# Substitutions in a minibinder against secondary thiamine-phosphate synthase

The target is a bacterial secondary thiamine-phosphate synthase enzyme.

Target sequence: MKVHRETIDLQSTRNHPTFHDVTKEVKAALKRSGVKDGIAVVYSHHTTCSVLTQECSHDKTYYGLEYLQQDLVNTMERIVPQCLVEGQYMHPGPAHIRFAMDEAKEEGEWTSLNTDAHLRSVFFGRSETIVVVDGELDLGEFGYIYFVDWDQIRDRPRQCQVQIIGE

Starting binder sequence: SKALTFEDMDELNKIEEKFQKALGNKKFAGISPPQLVNFIFQGANNKEKLKIVKKMLDKVSKEVGDEFEEDFEILRKIVDRLLKR

This is the structural model for those sequences.
């Protein structure tokens, strides 16, 4: 039984959710692991990020969202609208703002106006498990792995975690 | 339903690129012009968001001034059509 871990460093951009295609990085991690049959777990420690699989859409907006990704964002906008103003959601409350400023030492109170990102990320979960067969990710012909940062209020470094387990 | 046509998407992408190159992330009435274009994309199927975006467009265009008047008029026409659906 082999257990192999890697971290992928990512840079998210403000003003839109960021979809990071991590497929190549996970494939490279699989090769480094030497695992032939098992699982690859791709996951996030961030409570405003998700991991999902989807097909690559070949048209993009100027800011780099594939049109299918923009369709997902627009769908989530109807269910969980972007937080644009204080008070639009119950979160953040005053105790959370005190924690963010005093203990977490965030850049400013505005960094907590991200309830939409917290809620959106839960719909997809923070992990994907990909079956490994004969040394390859079993993604199918059109499968890609995306790390999605729903928090669009600032430019921000993120880390995607990969753990590969098997023989 | 046809929220944004392919022509709308092409115009939005071109305008966002133009705003980004000319204005960068400079804020007018608290919002950067490229951010407004992103809000139109994101809000295409959400009339409540588009009503807010329309108010933002009016405030931002006044502060930016005449240089991009035609670009803001295109954005307004797209938003107004989406609101009528």
């Amino acid at each position: 039984m082999k257990v192999h871990r890697e971290t992928i460093d990512l840079q998210s951009t403000r003003n839109h959710p960021t979809f990071h295609d991590v497929t190549k990085e996970v494939k490279a991690a699989l090769k480094r692991s030497g695992v032939k049959d098992g699982i690859a777990v791709v996951y996030s420690h961030h409570t405003t990020c998700s991991v999902l699989t989807q097909e690559c859409s070949h048209d993009k907006t100027y800011y780099g969202l594939e049109y299918l990704q923009q369709d997902l964002v627009n769908t989530m906008e109807r269910i969980v609208p972007q937080c644009l103003v204080e008070g639009q959601y119950m979160h953040p409350g005053p105790a959370h703002i005190r924690f963010a400023m005093d203990e977490a030492k965030e850049e400013g109170e505005w960094t907590s106006l991200n309830t939409d990102a917290h809620l959106r990320s839960v719909f997809f979960g923070r992990s994907e498990t990909i079956v490994v067969v004969d040394g390859e990710l079993d993604l199918g012909e059109f499968g890609y792995i995306y790390f999605v940062d729903w928090d669009q209020i600032r430019d921000r470094p993120r880390q995607c975690q990969v753990q590969i387990i098997g023989e | 339903s046809k929220a944004l046509t392919f022509e709308d998407m092409d115009e939005l992408n071109k305008i966002e690129e133009k705003f980004q190159k000319a204005l960068g992330n400079k804020k007018f009435a608290g919002i950067s012009p490229p951010q407004l274009v992103n809000f139109i994309f994101q809000g295409a199927n959400n009339k409540e968001k588009l009503k807010i975006v329309k108010k933002m467009l009016d405030k931002v265009s006044k502060e930016v001034g005449d240089e991009f008047e035609e670009d803001f008029e295109i954005l307004r026409k797209i938003v107004d059509r989406l609101l009528k659906r």

Every structure and effect described here is a computational prediction, and none has been confirmed by experiment.

## N to W at position 38

What happens when tryptophan replaces N38, a residue in the binder's second helix that hydrogen-bonds to the backbone of target N15 and rests against target Y63?

The substitution is predicted to impair binding, so the starting design remains the current lead. The variant cannot be placed reliably on the target. A bulky indole probably fits poorly where a small amide reaches the target's backbone.

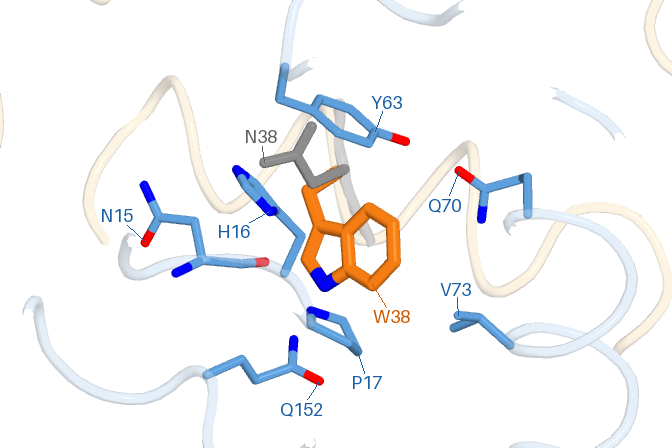
N to W at position 38, with the old side chain gray, the new one orange, and target residues including N15, Y63 and Q152 blue. These views use one predicted model apiece and draw its polar contacts as dashes; only those that persist from model to model count as bonds in the text.

## E to V at position 17

Binder E17, in the first helix, lies against target Y62. How does valine fare there?

Valine is predicted to impair binding and is not kept. No trustworthy model of its contacts emerges. Being short and branched near the backbone, it may reach the tyrosine less easily or destabilize the helix.

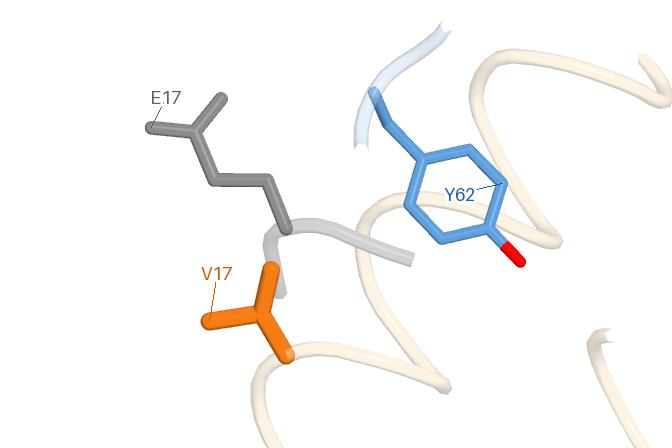
E to V at position 17, beside target Y62.

## M to I at position 9 and N to D at position 25

M9 in the binder's first helix touches target Y67, while N25 in a binder loop has no steady partner. What follows when they become isoleucine and aspartate?

Together they are predicted to improve binding, and this variant becomes the current lead. I9 still touches Y67, and D25 forms a salt bridge with target R14. The new charge pairing is a plausible cause, though neither substitution is tested alone.

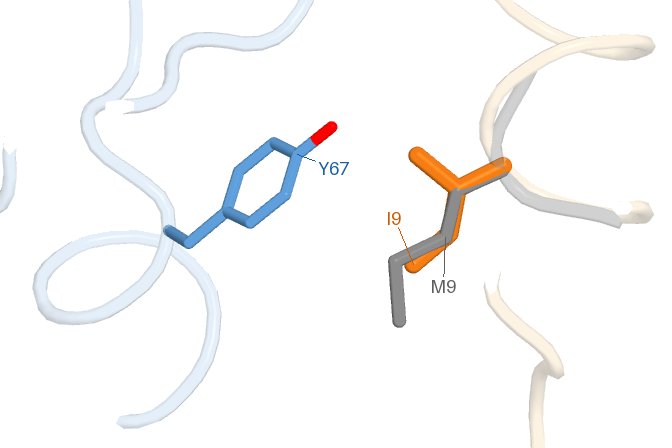
M to I at position 9, beside target Y67.

## E to K at position 16 and N to S at position 38

Binder E16, in the first helix, leans on target Y62 and Y63, and binder N38 meets Y63 and the backbone of target N15. What do lysine and serine do in their places?

The pair is predicted to impair binding severely and is dropped. The modelled complex is too uncertain to show contacts. Serine may be too short for the backbone hydrogen bond, or the charge reversal at position 16 may be unfavorable.

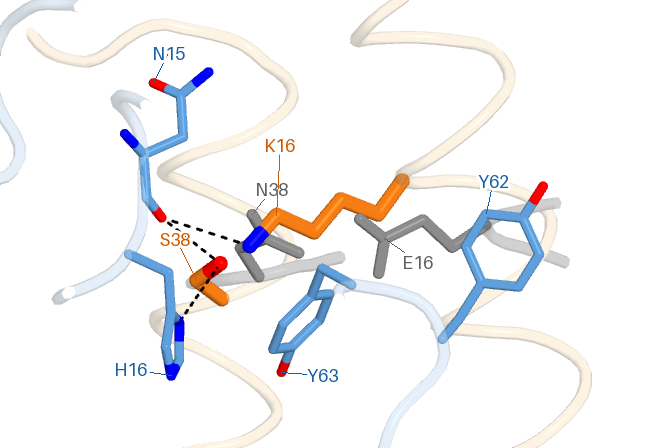
N to S at position 38 and E to K at position 16, with target N15, H16, Y62 and Y63.

## F to M at position 39

What comes of putting methionine in place of F39, which touches target Q82 from the binder's second helix?

This is predicted to improve binding greatly, and M39 joins the current lead. It settles against target L84. A flexible, nonpolar side chain probably matches that leucine better than the rigid ring matches a polar glutamine.

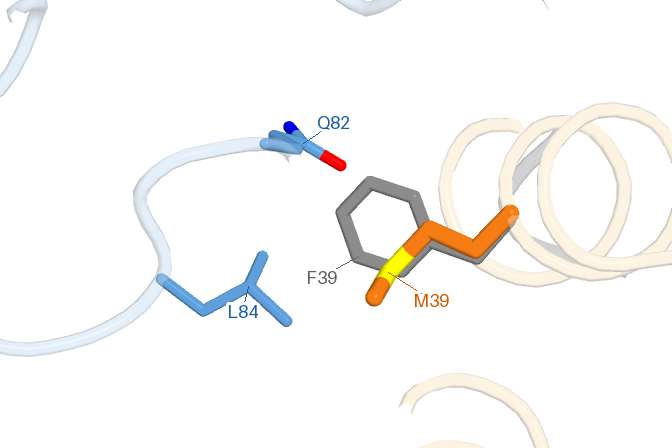
F to M at position 39, with target Q82 and L84.

## N to T at position 45 and N to H at position 46

In a binder loop, N45 touches target R78, and N46 lies against target E77 and hydrogen-bonds to it. How do threonine and histidine compare?

Binding is predicted to improve, and both substitutions are carried forward. T45 stays against R78 and adds a hydrogen bond to it. H46 preserves the interactions with E77 while also reaching target R78 and P81. The added bond and the ring's broader contact could each contribute.

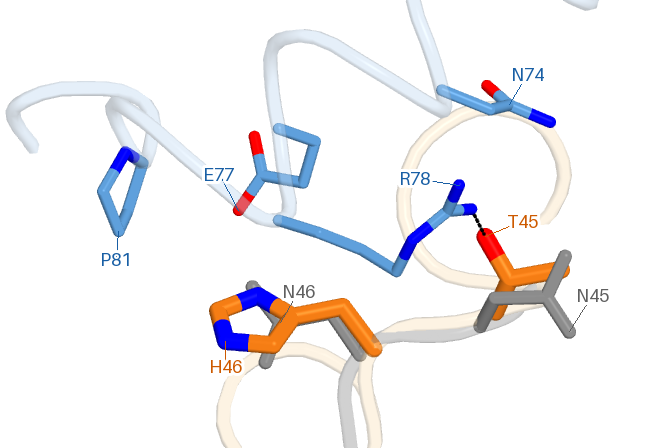
N to H at position 46 and N to T at position 45, with target N74, E77, R78 and P81.

## E to K at position 17

What if binder E17, resting on target Y62, takes the opposite charge as lysine?

Predicted binding is essentially unchanged, and the current lead keeps E17. Lysine rests on Y62 too. Taken with the valine result, this suggests that a long, helix-friendly side chain matters more here than the sign of its charge.

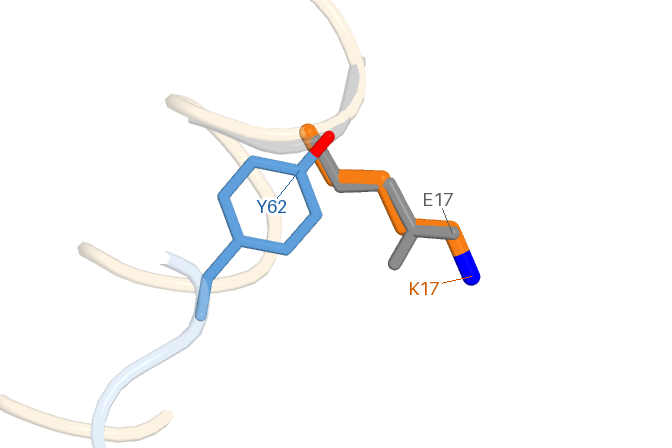
E to K at position 17, beside target Y62.

## K to H at position 49

From the binder's third helix, K49 lies along target E77, forms a salt bridge with it, and hydrogen-bonds to target Q82. What is the effect of histidine?

It is predicted to impair binding sharply, so K49 stays. H49 touches E77 and hydrogen-bonds to it, but the salt bridge and the bond to Q82 disappear. Elsewhere, binder N38 gains contact with target N15. Shorter and mostly uncharged, histidine probably cannot serve both of lysine's partners.

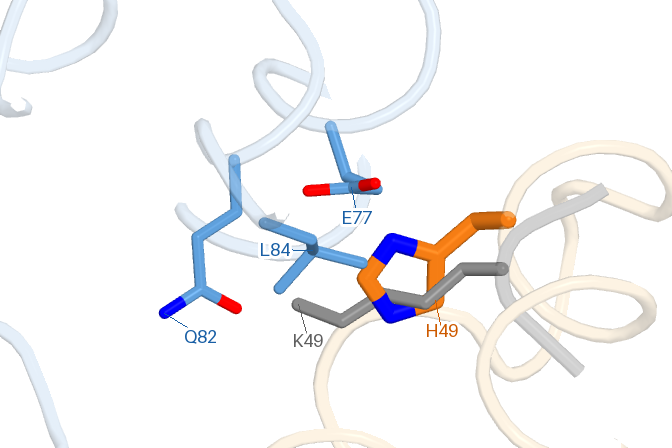
K to H at position 49, with target E77, Q82 and L84.

## Q to M at position 35

How does the design respond when Q35, which touches target N15 from the binder's second helix, becomes methionine?

The substitution is predicted to impair binding greatly and is set aside. M35 touches both N15 and target Q152, and binder N38 also gains contact with N15, so the contacts do not explain the loss. These polar surroundings may simply suit an amide better.

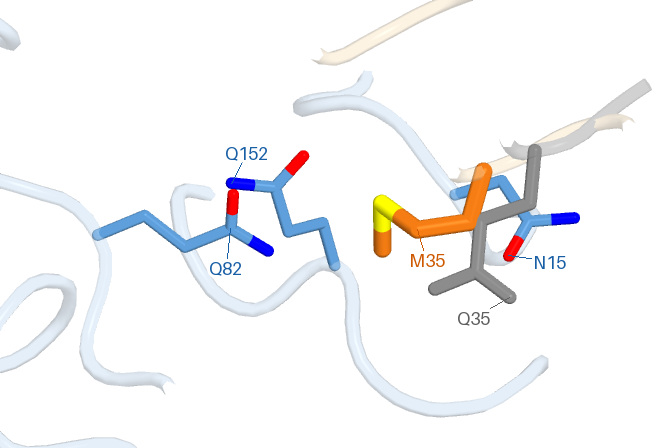
Q to M at position 35, with target N15, Q82 and Q152.

## N to R at position 13 and F to I at position 41

N13 in the binder's first helix touches target T61 and Y62 and hydrogen-bonds to the Y62 backbone. F41 in its second helix sits against target T61 and Y63, with its own backbone bonded to target N74. What happens with arginine and isoleucine, respectively?

A large impairment of binding is predicted, and neither is kept. The binder finds no dependable placement. Arginine may be too long for the backbone bond, and isoleucine may cover less surface than the ring, but the trial cannot separate these effects.

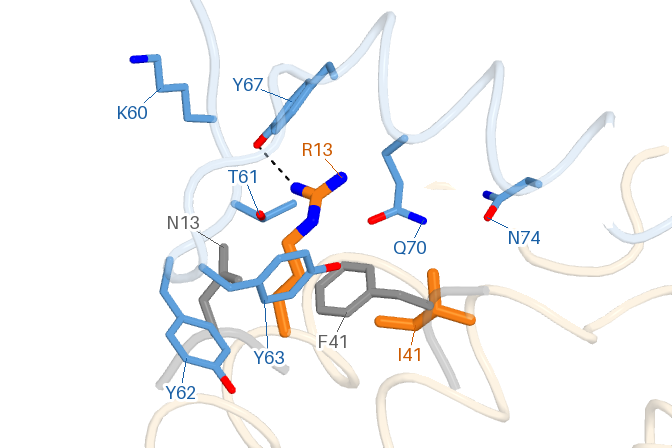
F to I at position 41 and N to R at position 13, with target residues including T61, Y62, Y63 and N74.

## N to D at position 13 and Q to T at position 42

Binder N13 meets target T61 and Y62. Binder Q42, in the second helix, touches target V73 and hydrogen-bonds to target Q152 and the N15 backbone. Where do aspartate and threonine leave the design?

They are predicted to impair binding strongly, and the current lead stands. D13 retains the asparagine's contacts, whereas T42 loses the hydrogen bonds and only grazes target Q70, V73, N74 and E77. Binder Q20 gains a hydrogen bond to target Y63, but binder N38 and F41 lose touch with that tyrosine, as does binder I9 with target Y67. Shortening residue 42 may unsettle the wider interface, although the new charge at position 13 could also matter.

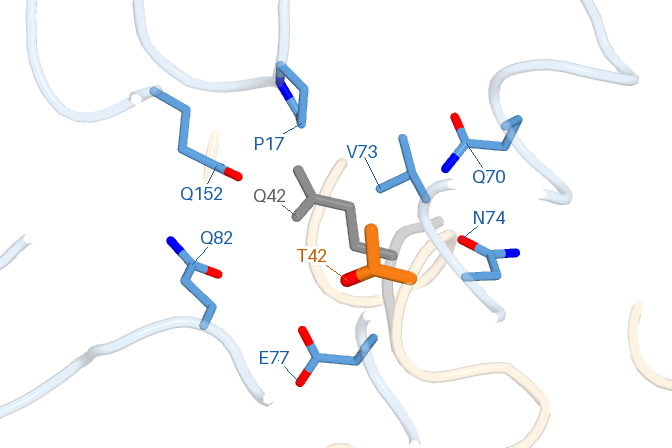
Q to T at position 42, with target residues including Q70, V73, N74, E77 and Q152.

## F to H at position 41 and K to Y at position 49

Binder F41 lies against target T61 and Y63, and binder K49 links target E77 and Q82. What results from making them histidine and tyrosine?

This combination is predicted to impair binding heavily and is discarded. Its arrangement on the target is unresolved. Tyrosine lacks the charge for a salt bridge, and histidine offers a smaller, more polar ring than phenylalanine, so either could be responsible.

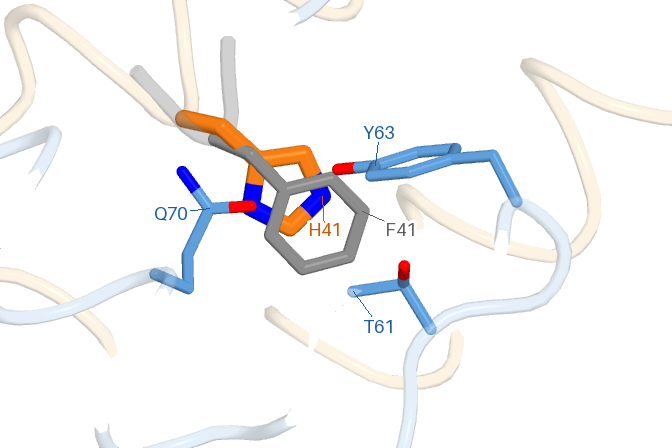
F to H at position 41, with target T61, Y63 and Q70.

## F to I at position 6 and N to K at position 38

F6 in the binder's first helix just brushes target Y67, while binder N38 engages target Y63 and the N15 backbone. How do isoleucine and lysine perform in these spots?

Binding is predicted to be much impaired, so both original residues stay. New contacts cannot be read with confidence. Losing the amide at position 38 seems the likelier cause, though F6 might also support the binder's own fold.

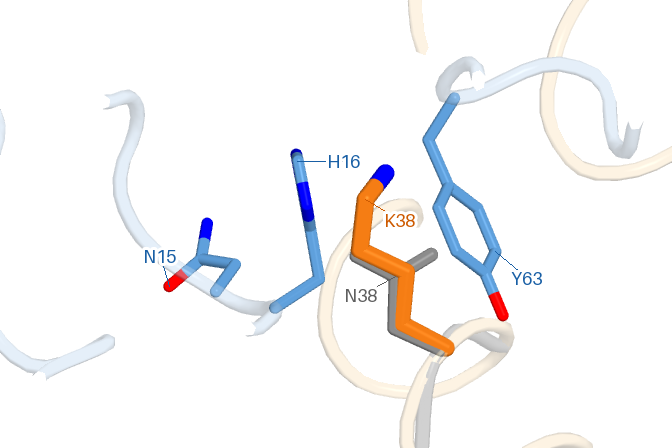
N to K at position 38, with the variant overlaid on the earlier design's pose near target N15, H16 and Y63.

## E to D at position 17 and Q to F at position 42

What if binder E17, against target Y62, becomes aspartate, while binder Q42, among target N15, V73 and Q152, becomes phenylalanine?

The two are predicted to impair binding severely and go no further. No reliable bound arrangement appears. Phenylalanine cannot make glutamine's side-chain hydrogen bonds, and aspartate is shorter and less suited to a helix than glutamate, so both may carry a cost.

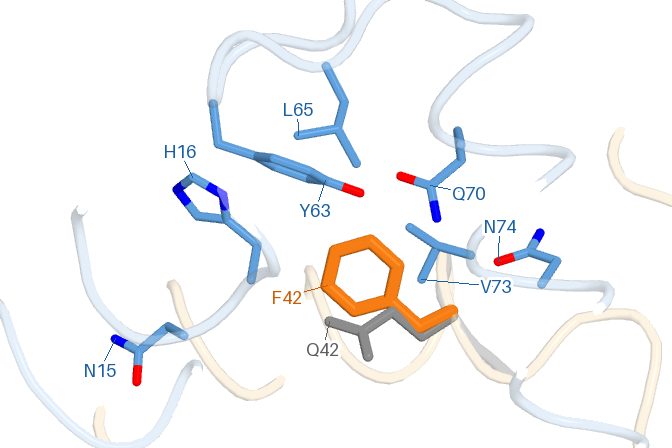
Q to F at position 42, with the variant overlaid on the earlier design's pose near target residues including N15, Q70 and V73.

## N to F at position 38 and Q to Y at position 42

Binder N38 and Q42 both hydrogen-bond to the backbone of target N15. What is the effect of exchanging them for phenylalanine and tyrosine?

The exchange is predicted to impair binding greatly, leaving the current lead as it is. Where the variant would sit is unclear. The aromatic rings probably crowd a region that the amides meet with closely fitted hydrogen bonds.

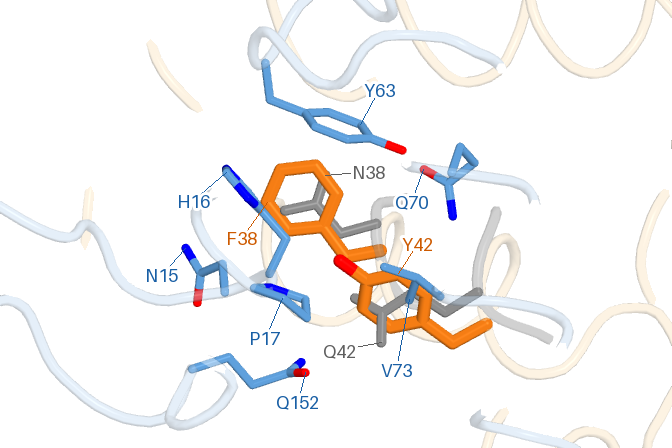
Q to Y at position 42 and N to F at position 38, with target residues including N15, Y63, V73 and Q152.

## N to V at position 13

Binder N13 touches target T61 and Y62 and bonds to the latter's backbone. How does valine, similar in size, behave there?

On its own, it is predicted to impair binding sharply, and N13 is retained. The prediction gives no firm picture of the complex. Valine's side chain cannot hydrogen-bond and is branched near the backbone, which suggests that polarity and shape matter here as well as size.

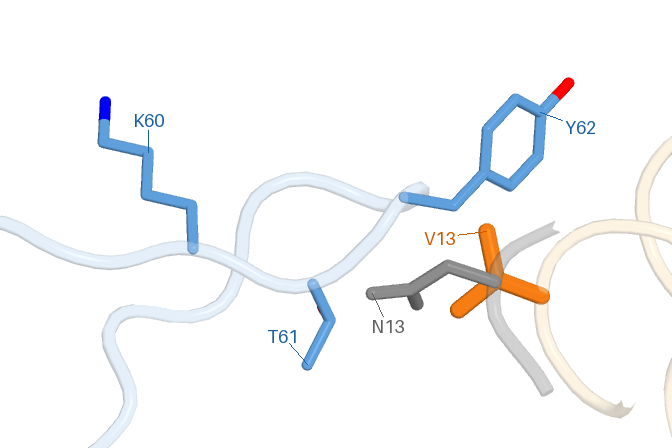
N to V at position 13, with target K60, T61 and Y62.

## The resulting design

The best design overall carries M to I at position 9, N to D at position 25, F to M at position 39, N to T at position 45 and N to H at position 46. Together these are predicted to improve binding greatly over the start, and the interface is modelled with confidence.

Final binder sequence: SKALTFEDIDELNKIEEKFQKALGDKKFAGISPPQLVNMIFQGATHKEKLKIVKKMLDKVSKEVGDEFEEDFEILRKIVDRLLKR

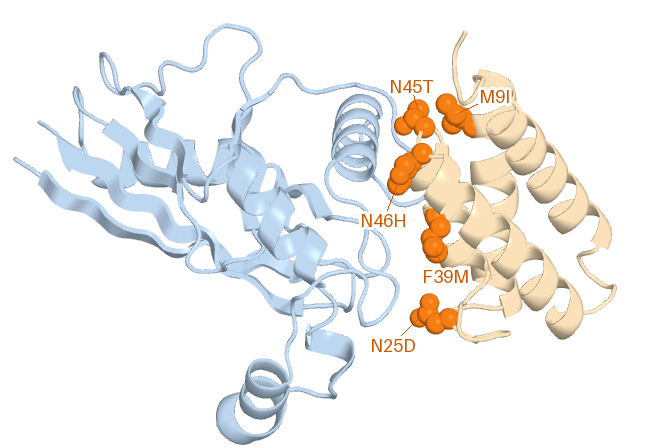
The whole final complex, with the target pale blue, the binder pale orange, and side chains that differ from the start as orange spheres.

## What does this target want from a binder?

The predictions favor amides where the binder meets the target's backbone: N13 for target Y62, and N38 and Q42 for target N15. They also prefer glutamine to methionine at binder position 35, beside N15. At position 49 they favor a long, positively charged lysine that reaches target E77 and Q82.

Around these polar anchors, binder E16, E17, Q20 and F41 cover the target's stretch from T61 to Y63, with either glutamate or lysine serving at position 17. Nonpolar M39 and I52 of the binder meet target L84, and M39 gives the only predicted gain traceable to a single substitution. Binder I9 and acidic D25, facing target Y67 and R14, are favored as a pair. So are binder T45 and H46, which hydrogen-bond to target R78 and E77.

The predictions argue against valine at positions 13 and 17, tryptophan at 38 and histidine at 49. Every variant that replaces binder E16, F41 or Q42 also fares much worse, although each carries a second substitution that may share the blame. Added contact alone is a poor guide here: the favored designs extend the interface while preserving its backbone hydrogen bonds and the salt bridge to target E77.